# Design review: a minibinder against an M48 family metallopeptidase

The target was an M48 family metallopeptidase from an Erysipelotrichaceae bacterium.

Target sequence: MENSFIYLFEGKSYQVVVKYKKIKNIHYRFNGVNFLISCPKRTSLMTLKSGLDKFAKKLIDRCSKFALETEDYIYIFAEKYELTYPGTIVLRDTVIHYKTNKDFHNKLKGWFLNYLKEQTKKEALRMNAPFYEVKVRKMSTRYGTNNKNKKTITYSYSLIHYDEAIIDSVIIHELSHCFVYNHSNKFYDVLYKYCPKYNEYRRKLLKMELK

Starting binder sequence: SEDAYFIIKKLYEYLLALRDGDEEADIDLDSYSPEEQELAREFFFRLERVEGDPAALERLIAAVKDYKDTLRANGGSFSLDEFEAFIDRVFADQ

Folding the sequences together gives this model.
């Protein structure tokens, strides 16, 4: 069973998402945008709010170094863009007019898909790899997938926050699967040939270092 | 903490989905702390070498299941240091 409410802290409103579970203790988390609570089924909202009063500052402070997006800004290609609603941003000579956060991300995702298509084609030509269909979606367990049967490459939308060199490393990683399907030594021979700094970029992805 | 058990359970379920060939399998990491997310990413990055080897993947699944069950039996709590040590241990001979 899920529920949500608005929590006011130091003059700012946050959404709080609550998941009621078969657990004994209440756990408070913050992901840079929303508070997230896992709690026993019979936990009152007053109890949850009281716990937030105790932990919110620490949770926000702990998360501040890694906030890729907040209500007020987003990092795109390792650069900070201020957000207002409605608003306008300019990306590489493309003007994006948006009304809401959802509208913004719909348009930004479309822009990023076109960027990924162009860059994947450029790298595929350089690597002498086939041209696969390119897709983008939000995913956390991988930054990319290569489906040889469907001839598709899918990238994580989260890559948009990173510098282009880091994004290119993922593109080259997925294109290397066109030559070697598993992560054998042969796969890494191909990968390092076209991306000699791959291990540096992989570490940056691991640490969420944008550039 | 309870979050540490929950993330291990999610990792176990993800590994089962991978074994079954579910190309859409994923874990929503947004609900976890930055430190938990980083450790999960370490797990996923090390998993790359294992997931193409069925015998190694089955050994990994068994190890994660045992760890998950031990955590549940002990109240579902452990430290991030223990999670990191588990990751290092389970991938030590990979």

All structures and binding changes described here were computed predictions, not experimental observations.

## E38N/F45L

The E38N/F45L mutant was classed as strongly affinity-reducing in the prediction, relative to its parent, the starting design. Binder Glu38 had formed a salt bridge with target Lys207, which the shorter, neutral Asn38 lost. Binder Phe45 had rested against target Arg202 and Leu206, and Leu45 still packed against the target's Tyr143, Leu205 and Leu206. Binder Arg41 also lost its hydrogen bond to the Leu206 backbone. Neither mutation could be blamed alone.

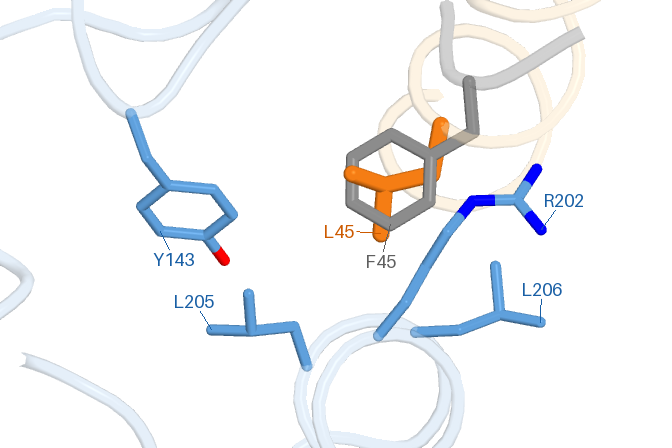
F45L beside target Tyr143, Arg202, Leu205 and Leu206, with the old side chain gray, the new one orange and target residues blue. Each close-up shows one of several predicted models, with close polar atoms joined by dashes; the description keeps to bonds found in a majority of the models.

## Y14M/E24N

After Y14M/E24N, the binder showed a loss in predicted affinity. Binder Tyr14 had hydrogen-bonded to target Thr141 and Arg142, whereas methionine, lacking the hydroxyl, only grazed Thr141. Binder Asn24 held target Arg137 by a hydrogen bond in place of a salt bridge, and binder Ile27 lost its backbone bond to target Ser140. Weaker polar pairing along this target segment was a plausible cause.

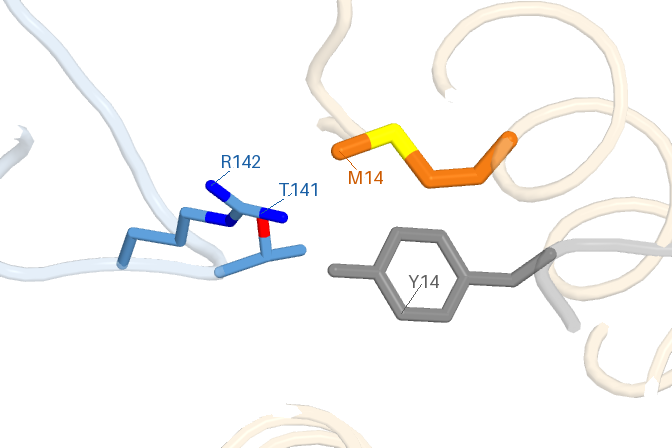
Y14M beside target Thr141 and Arg142.

## E35I/F44M

The E35I/F44M mutant was predicted to be a far weaker binder than the parent. Binder Ile35 gave up the glutamate's salt bridge with target Arg62, while Met44 lay against target Thr141 as Phe44 had. Binder Tyr14 lost its hold on Thr141, although Leu29 of the binder gained one. Repacking around that threonine may have mattered, but its effect could not be separated from the lost charge.

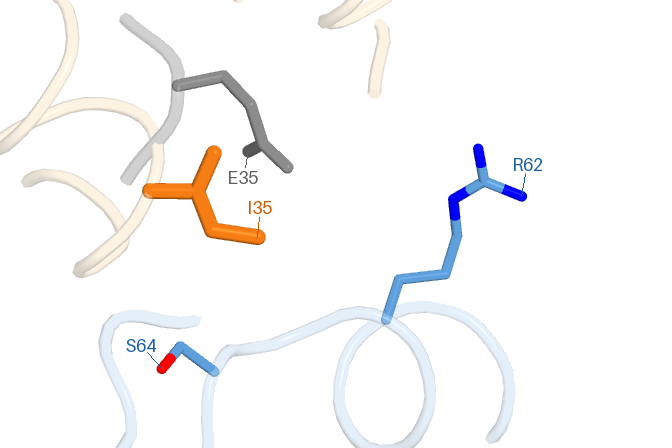
E35I beside target Arg62 and Ser64.

## D26F/D30H

Per the model, binding after D26F/D30H moved sharply downward. Binder Asp26 had hydrogen-bonded to the backbone of target Ser140 and Thr141 and to the Thr141 side chain, while binder Asp30 had paired with target Lys138. The mutant could not be placed reliably on the target. A phenyl ring cannot reproduce a carboxylate's hydrogen bonds, which probably contributed.

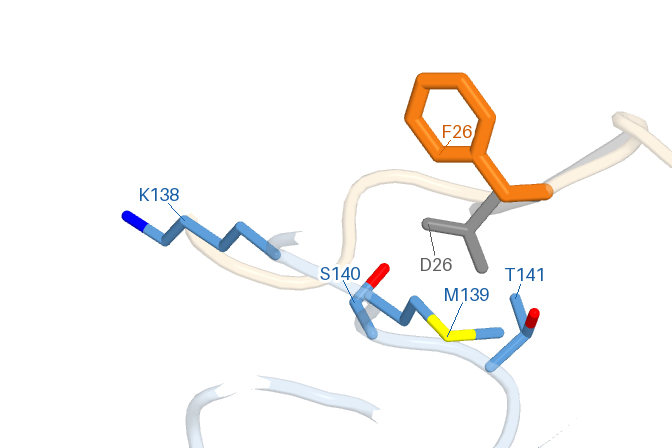
D26F with target Lys138, Met139, Ser140 and Thr141.

## S31G/E38L

In the S31G/E38L mutant, predicted recognition of the target was poorer. Binder position 31 made only glancing contact before and after. Binder Leu38 packed against target Phe66 and Lys207 but could not keep the salt bridge, and binder Arg41 again lost its bond to the target Leu206 backbone. Those losses, or a loop loosened by glycine, could have explained the decline.

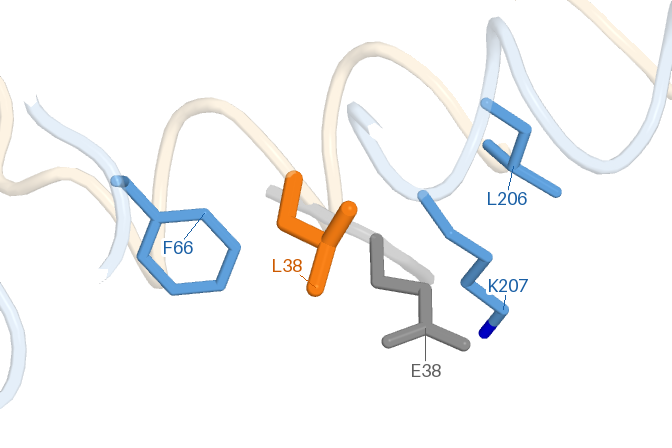
E38L beside target Phe66, Leu206 and Lys207.

## G52H/S77E

Where G52H/S77E was made, predicted affinity climbed. Neither binder loop position had held a steady target contact. His52 now hydrogen-bonded to target Tyr181 and packed along Tyr181, Asn182 and His183. Binder Glu77 lay against target Ile23 and Lys24 and hydrogen-bonded to Lys24 and Asn25. The longer polar side chains apparently widened the interface, though their shares were not separated. This mutant became the parent.

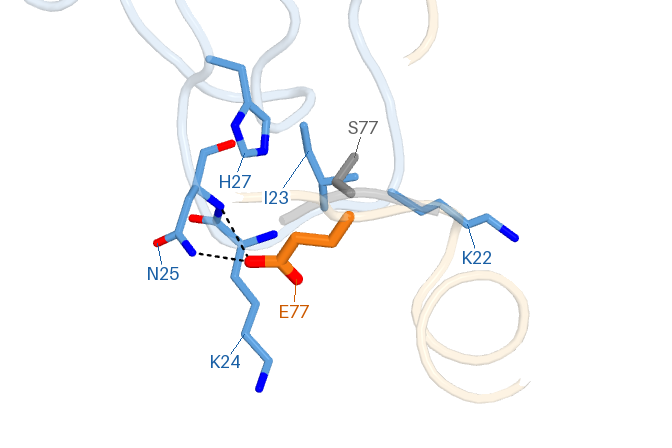
S77E beside target Lys22, Ile23, Lys24, Asn25 and His27, with the old binder laid onto the new pose.

## E42Y/F44V

The model classed E42Y/F44V as affinity-neutral against the new parent. Binder Tyr42 packed against target Leu206, which Glu42 had only brushed, and binder Val44 kept contact with target Thr141 while adding Arg142. The pose shifted, pairing binder Glu38 with target Lys207 but costing binder Tyr14 its bond to Thr141. Gains and losses seemed to cancel, and the parent was retained.

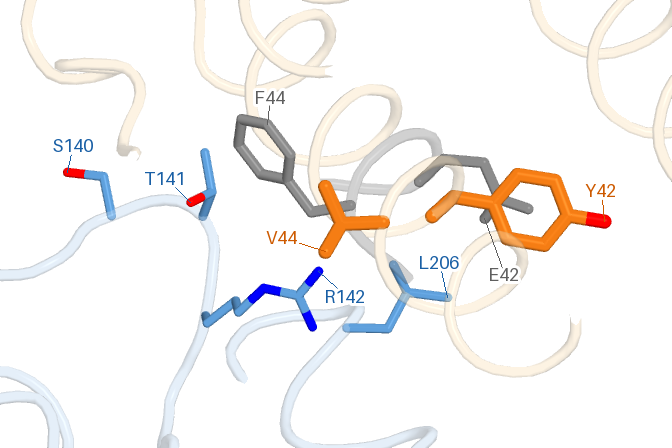
F44V and E42Y beside target Ser140, Thr141, Arg142 and Leu206.

## F78L/E82A

After F78L/E82A, predicted affinity was about level with the parent's. Binder Phe78 had packed against target His27 and bonded to it through the backbone, while binder Glu82 had skimmed target Asn25. Neither replacement kept a steady contact, suggesting that these interactions contributed little.

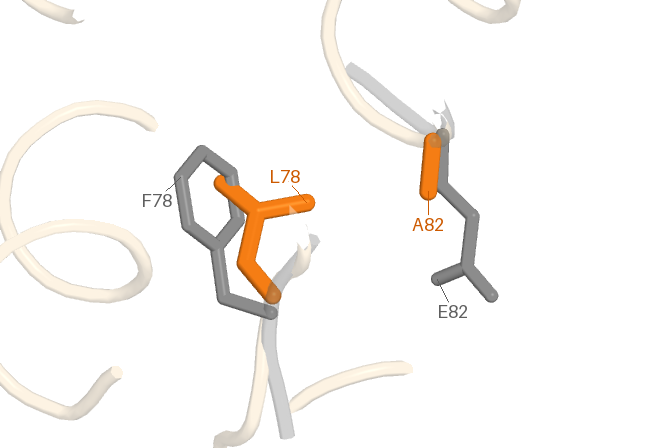
F78L and E82A, with the old binder laid onto the new pose and no target residue near enough to draw.

## E36R/E38M

The E36R/E38M mutant differed little from the parent in predicted binding. Binder Arg36 put a like charge beside target Arg29, formerly a salt-bridge partner. Binder Glu38, paired with target Arg62 in this parent, became a methionine against target Phe66. New hydrogen bonds from binder Arg41 to target Tyr143 and the Leu205 backbone may have compensated.

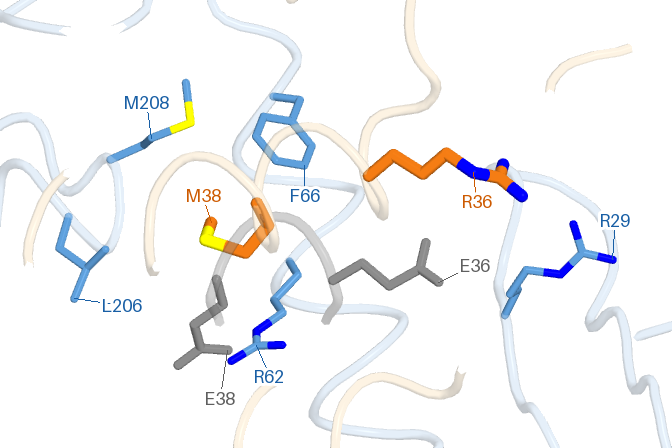
E38M and E36R beside target Arg29, Arg62, Phe66, Leu206 and Met208.

## E35K/R41K

Per the model, binding after E35K/R41K moved neither clearly up nor down. Binder position 35 lost contact with target Arg62. Binder Lys41 stayed against target Met208 and hydrogen-bonded to Tyr143 instead of the Leu206 backbone, while binder Glu38 paired with target Lys207. Lysine appeared an adequate substitute as a long, positive hydrogen-bond donor.

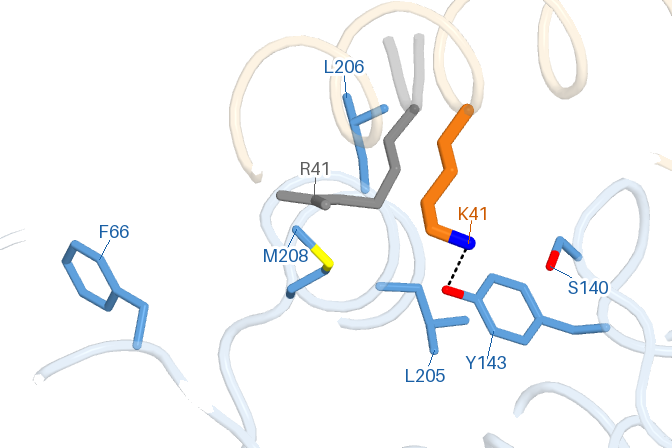
R41K beside target Phe66, Ser140, Tyr143, Leu205, Leu206 and Met208.

## E2D/E36W

In the E2D/E36W mutant, predicted recognition remained intact. Binder Glu2 had scarcely reached target Lys19, and binder Glu36 had formed a salt bridge with target Arg29. Neither new residue engaged the target steadily, again suggesting that this bridge was dispensable.

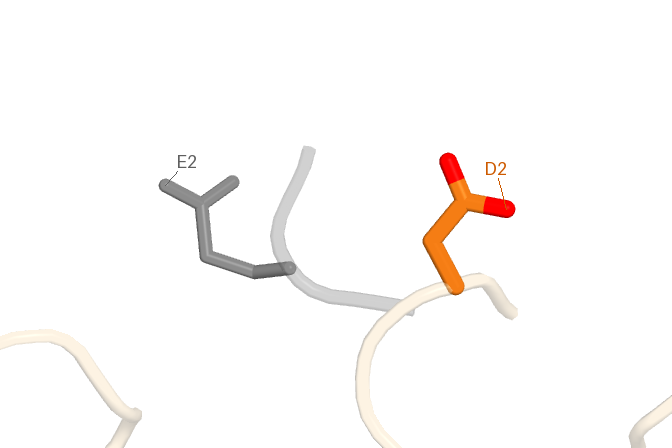
E2D, with the old binder laid onto the new pose and no target residue near enough to draw.

## E77I/E82D

Where E77I/E82D was made, predicted affinity was preserved. Binder Ile77 lost the glutamate's contacts with target Ile23, Lys24 and Asn25, and binder Asp82 found no steady partner. This tolerance hinted that binder His52 mattered more to the earlier gain, although G52H was never tested alone.

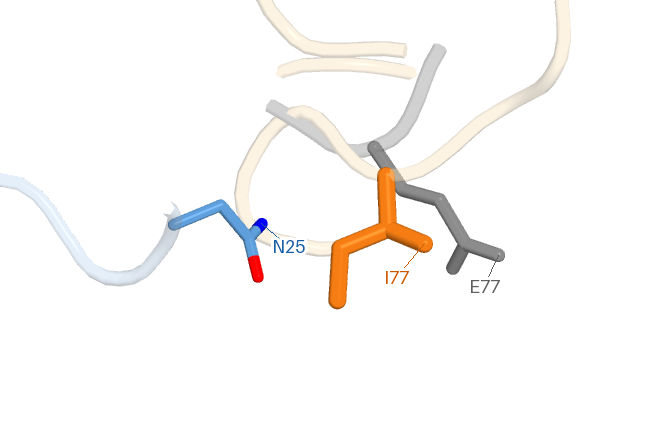
E77I with target Asn25, the old binder laid onto the new pose.

## E48P/G76A

The model classed E48P/G76A as strongly affinity-reducing. Binder Glu48, in the second helix, had hydrogen-bonded to target His173 and formed a salt bridge with Arg202. Proline kept only the contacts with target His183, and the pose shifted. Binder Ala76 lost merely a faint contact with target Ile23. Lost polar bonds and helix distortion by proline were likely causes, though unproven.

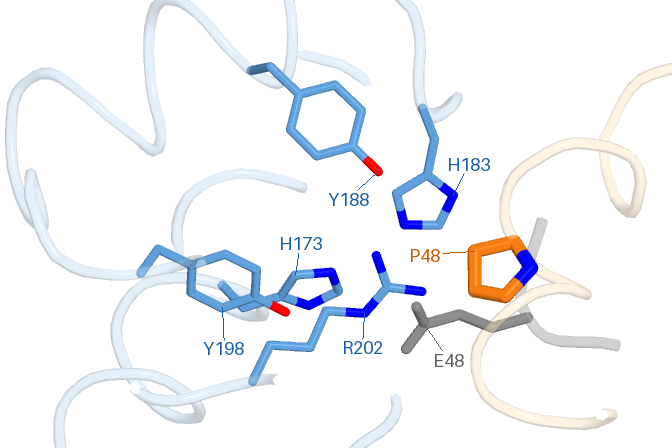
E48P beside target His173, His183, Tyr188, Tyr198 and Arg202.

## D26F/D30I

After D26F/D30I, the binder showed a large loss in predicted affinity. Again, no trustworthy binding arrangement emerged once binder Asp26 no longer held target Ser140 and Thr141 and binder Asp30 no longer met target Lys138. Isoleucine fared like histidine at position 30, consistent with a need for one or both aspartates.

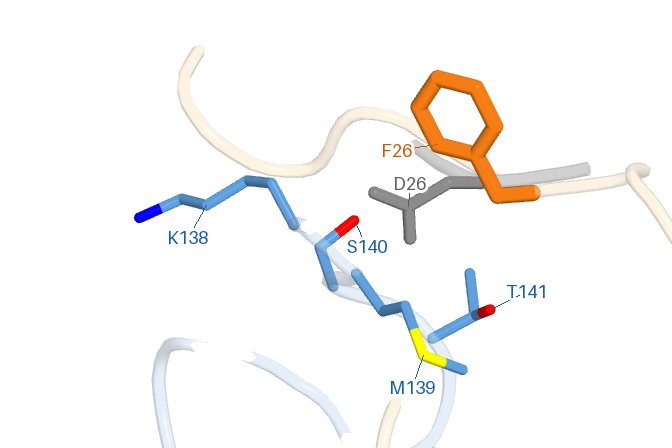
D26F with target Lys138, Met139, Ser140 and Thr141.

## E36Q/F44W

The E36Q/F44W mutant was a much weaker binder than the parent in the prediction. Binder Gln36 lost the bridge to target Arg29, while binder Trp44 stayed against target Thr141. The binder also lost contacts with target Ile23 and His27. Such losses had been tolerated before, so the contacts did not explain the drop. Tryptophan's bulk was a possible cause.

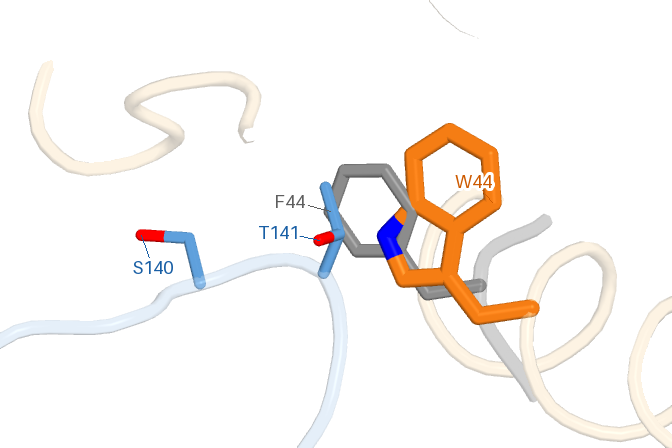
F44W beside target Ser140 and Thr141.

## E48Q/R49T

Modelled binding after E48Q/R49T held roughly steady. Binder Gln48 lacked the salt bridge but hydrogen-bonded to target His173, Tyr198 and Arg202. Binder Thr49 only brushed target Tyr188, against which Arg49 had packed. Compared with proline, glutamine suggested that position 48 needed a helix-compatible polar residue more than a charge.

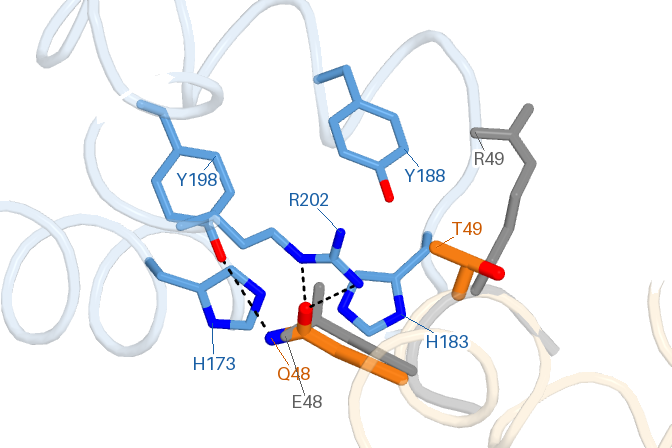
E48Q and R49T beside target His173, His183, Tyr188, Tyr198 and Arg202, with the old binder laid onto the new pose.

## D26G/G76M

In the D26G/G76M mutant, predicted recognition was far poorer. Binder Gly26 lost the hydrogen bonds to target Ser140 and Thr141, binder Met76 made no lasting contact, and the pose shifted. With binder Asp30 intact and no ring introduced, the result pointed toward the missing Asp26 side chain, although replacing Gly76 could also have hurt.

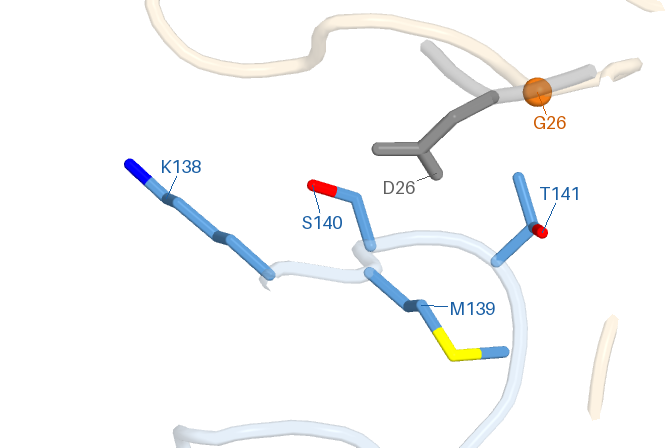
D26G with target Lys138, Met139, Ser140 and Thr141.

## S33M/R49E

Where S33M/R49E was made, predicted affinity rose. Binder Met33 lay against target Arg29, as serine had. Binder Glu49 replaced arginine's packing against target Tyr188 with a hydrogen bond and also met His183. A carboxylate suits a tyrosine hydroxyl, but neither mutation was isolated. Binder Glu38 also regained target Lys207, and binder Phe45 reached target Tyr143. Both mutations were kept.

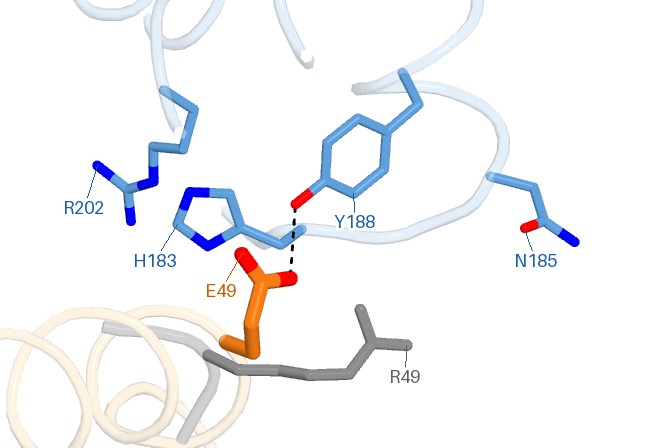
R49E beside target His183, Asn185, Tyr188 and Arg202.

## The final design and the target's preferences

The best design carried S33M/R49E/G52H/S77E and was predicted to bind far better than the start, with a confidently modelled interface.

Final binder sequence: SEDAYFIIKKLYEYLLALRDGDEEADIDLDSYMPEEQELAREFFFRLEEVEHDPAALERLIAAVKDYKDTLRANGGEFSLDEFEAFIDRVFADQ

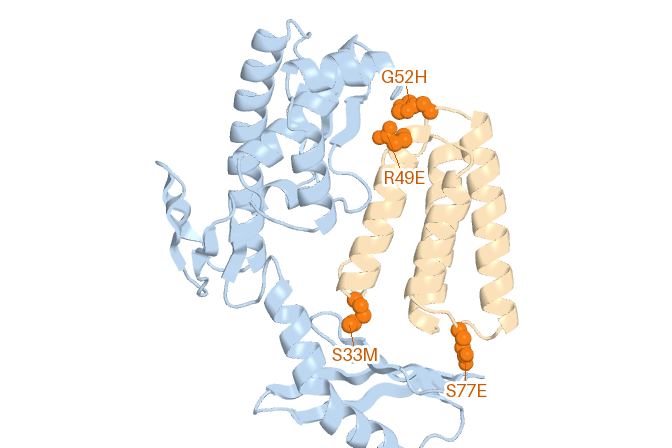
The final complex, with the target pale blue, the binder pale orange and side chains that differ from the start as orange spheres.

The predictions favored, above all, a polar grip on the target segment from Arg137 to Arg142. On the binder, this meant the short carboxylate of Asp26, supported by acidic Asp30 and hydrogen-bonding Tyr14. In the binder's second helix, they favored Phe45 against the target patch around Leu206, glutamate or glutamine at 48 facing target Arg202, and arginine or lysine at 41. Phenylalanine or valine was accepted at binder position 44, and glutamate was the safest choice at 38, although methionine was tolerated. The gains came in mutants that placed binder His52 and Glu49 against the target stretch from Tyr181 to Tyr188, while binder positions 35, 36, 77, 78 and 82 accepted some very different residues.

Because the mutations came in pairs, these assignments remained inferences. Within that limit, the predictions favored binders that kept Asp26 and avoided proline at 48, methionine or tryptophan at 44, and asparagine or leucine at 38.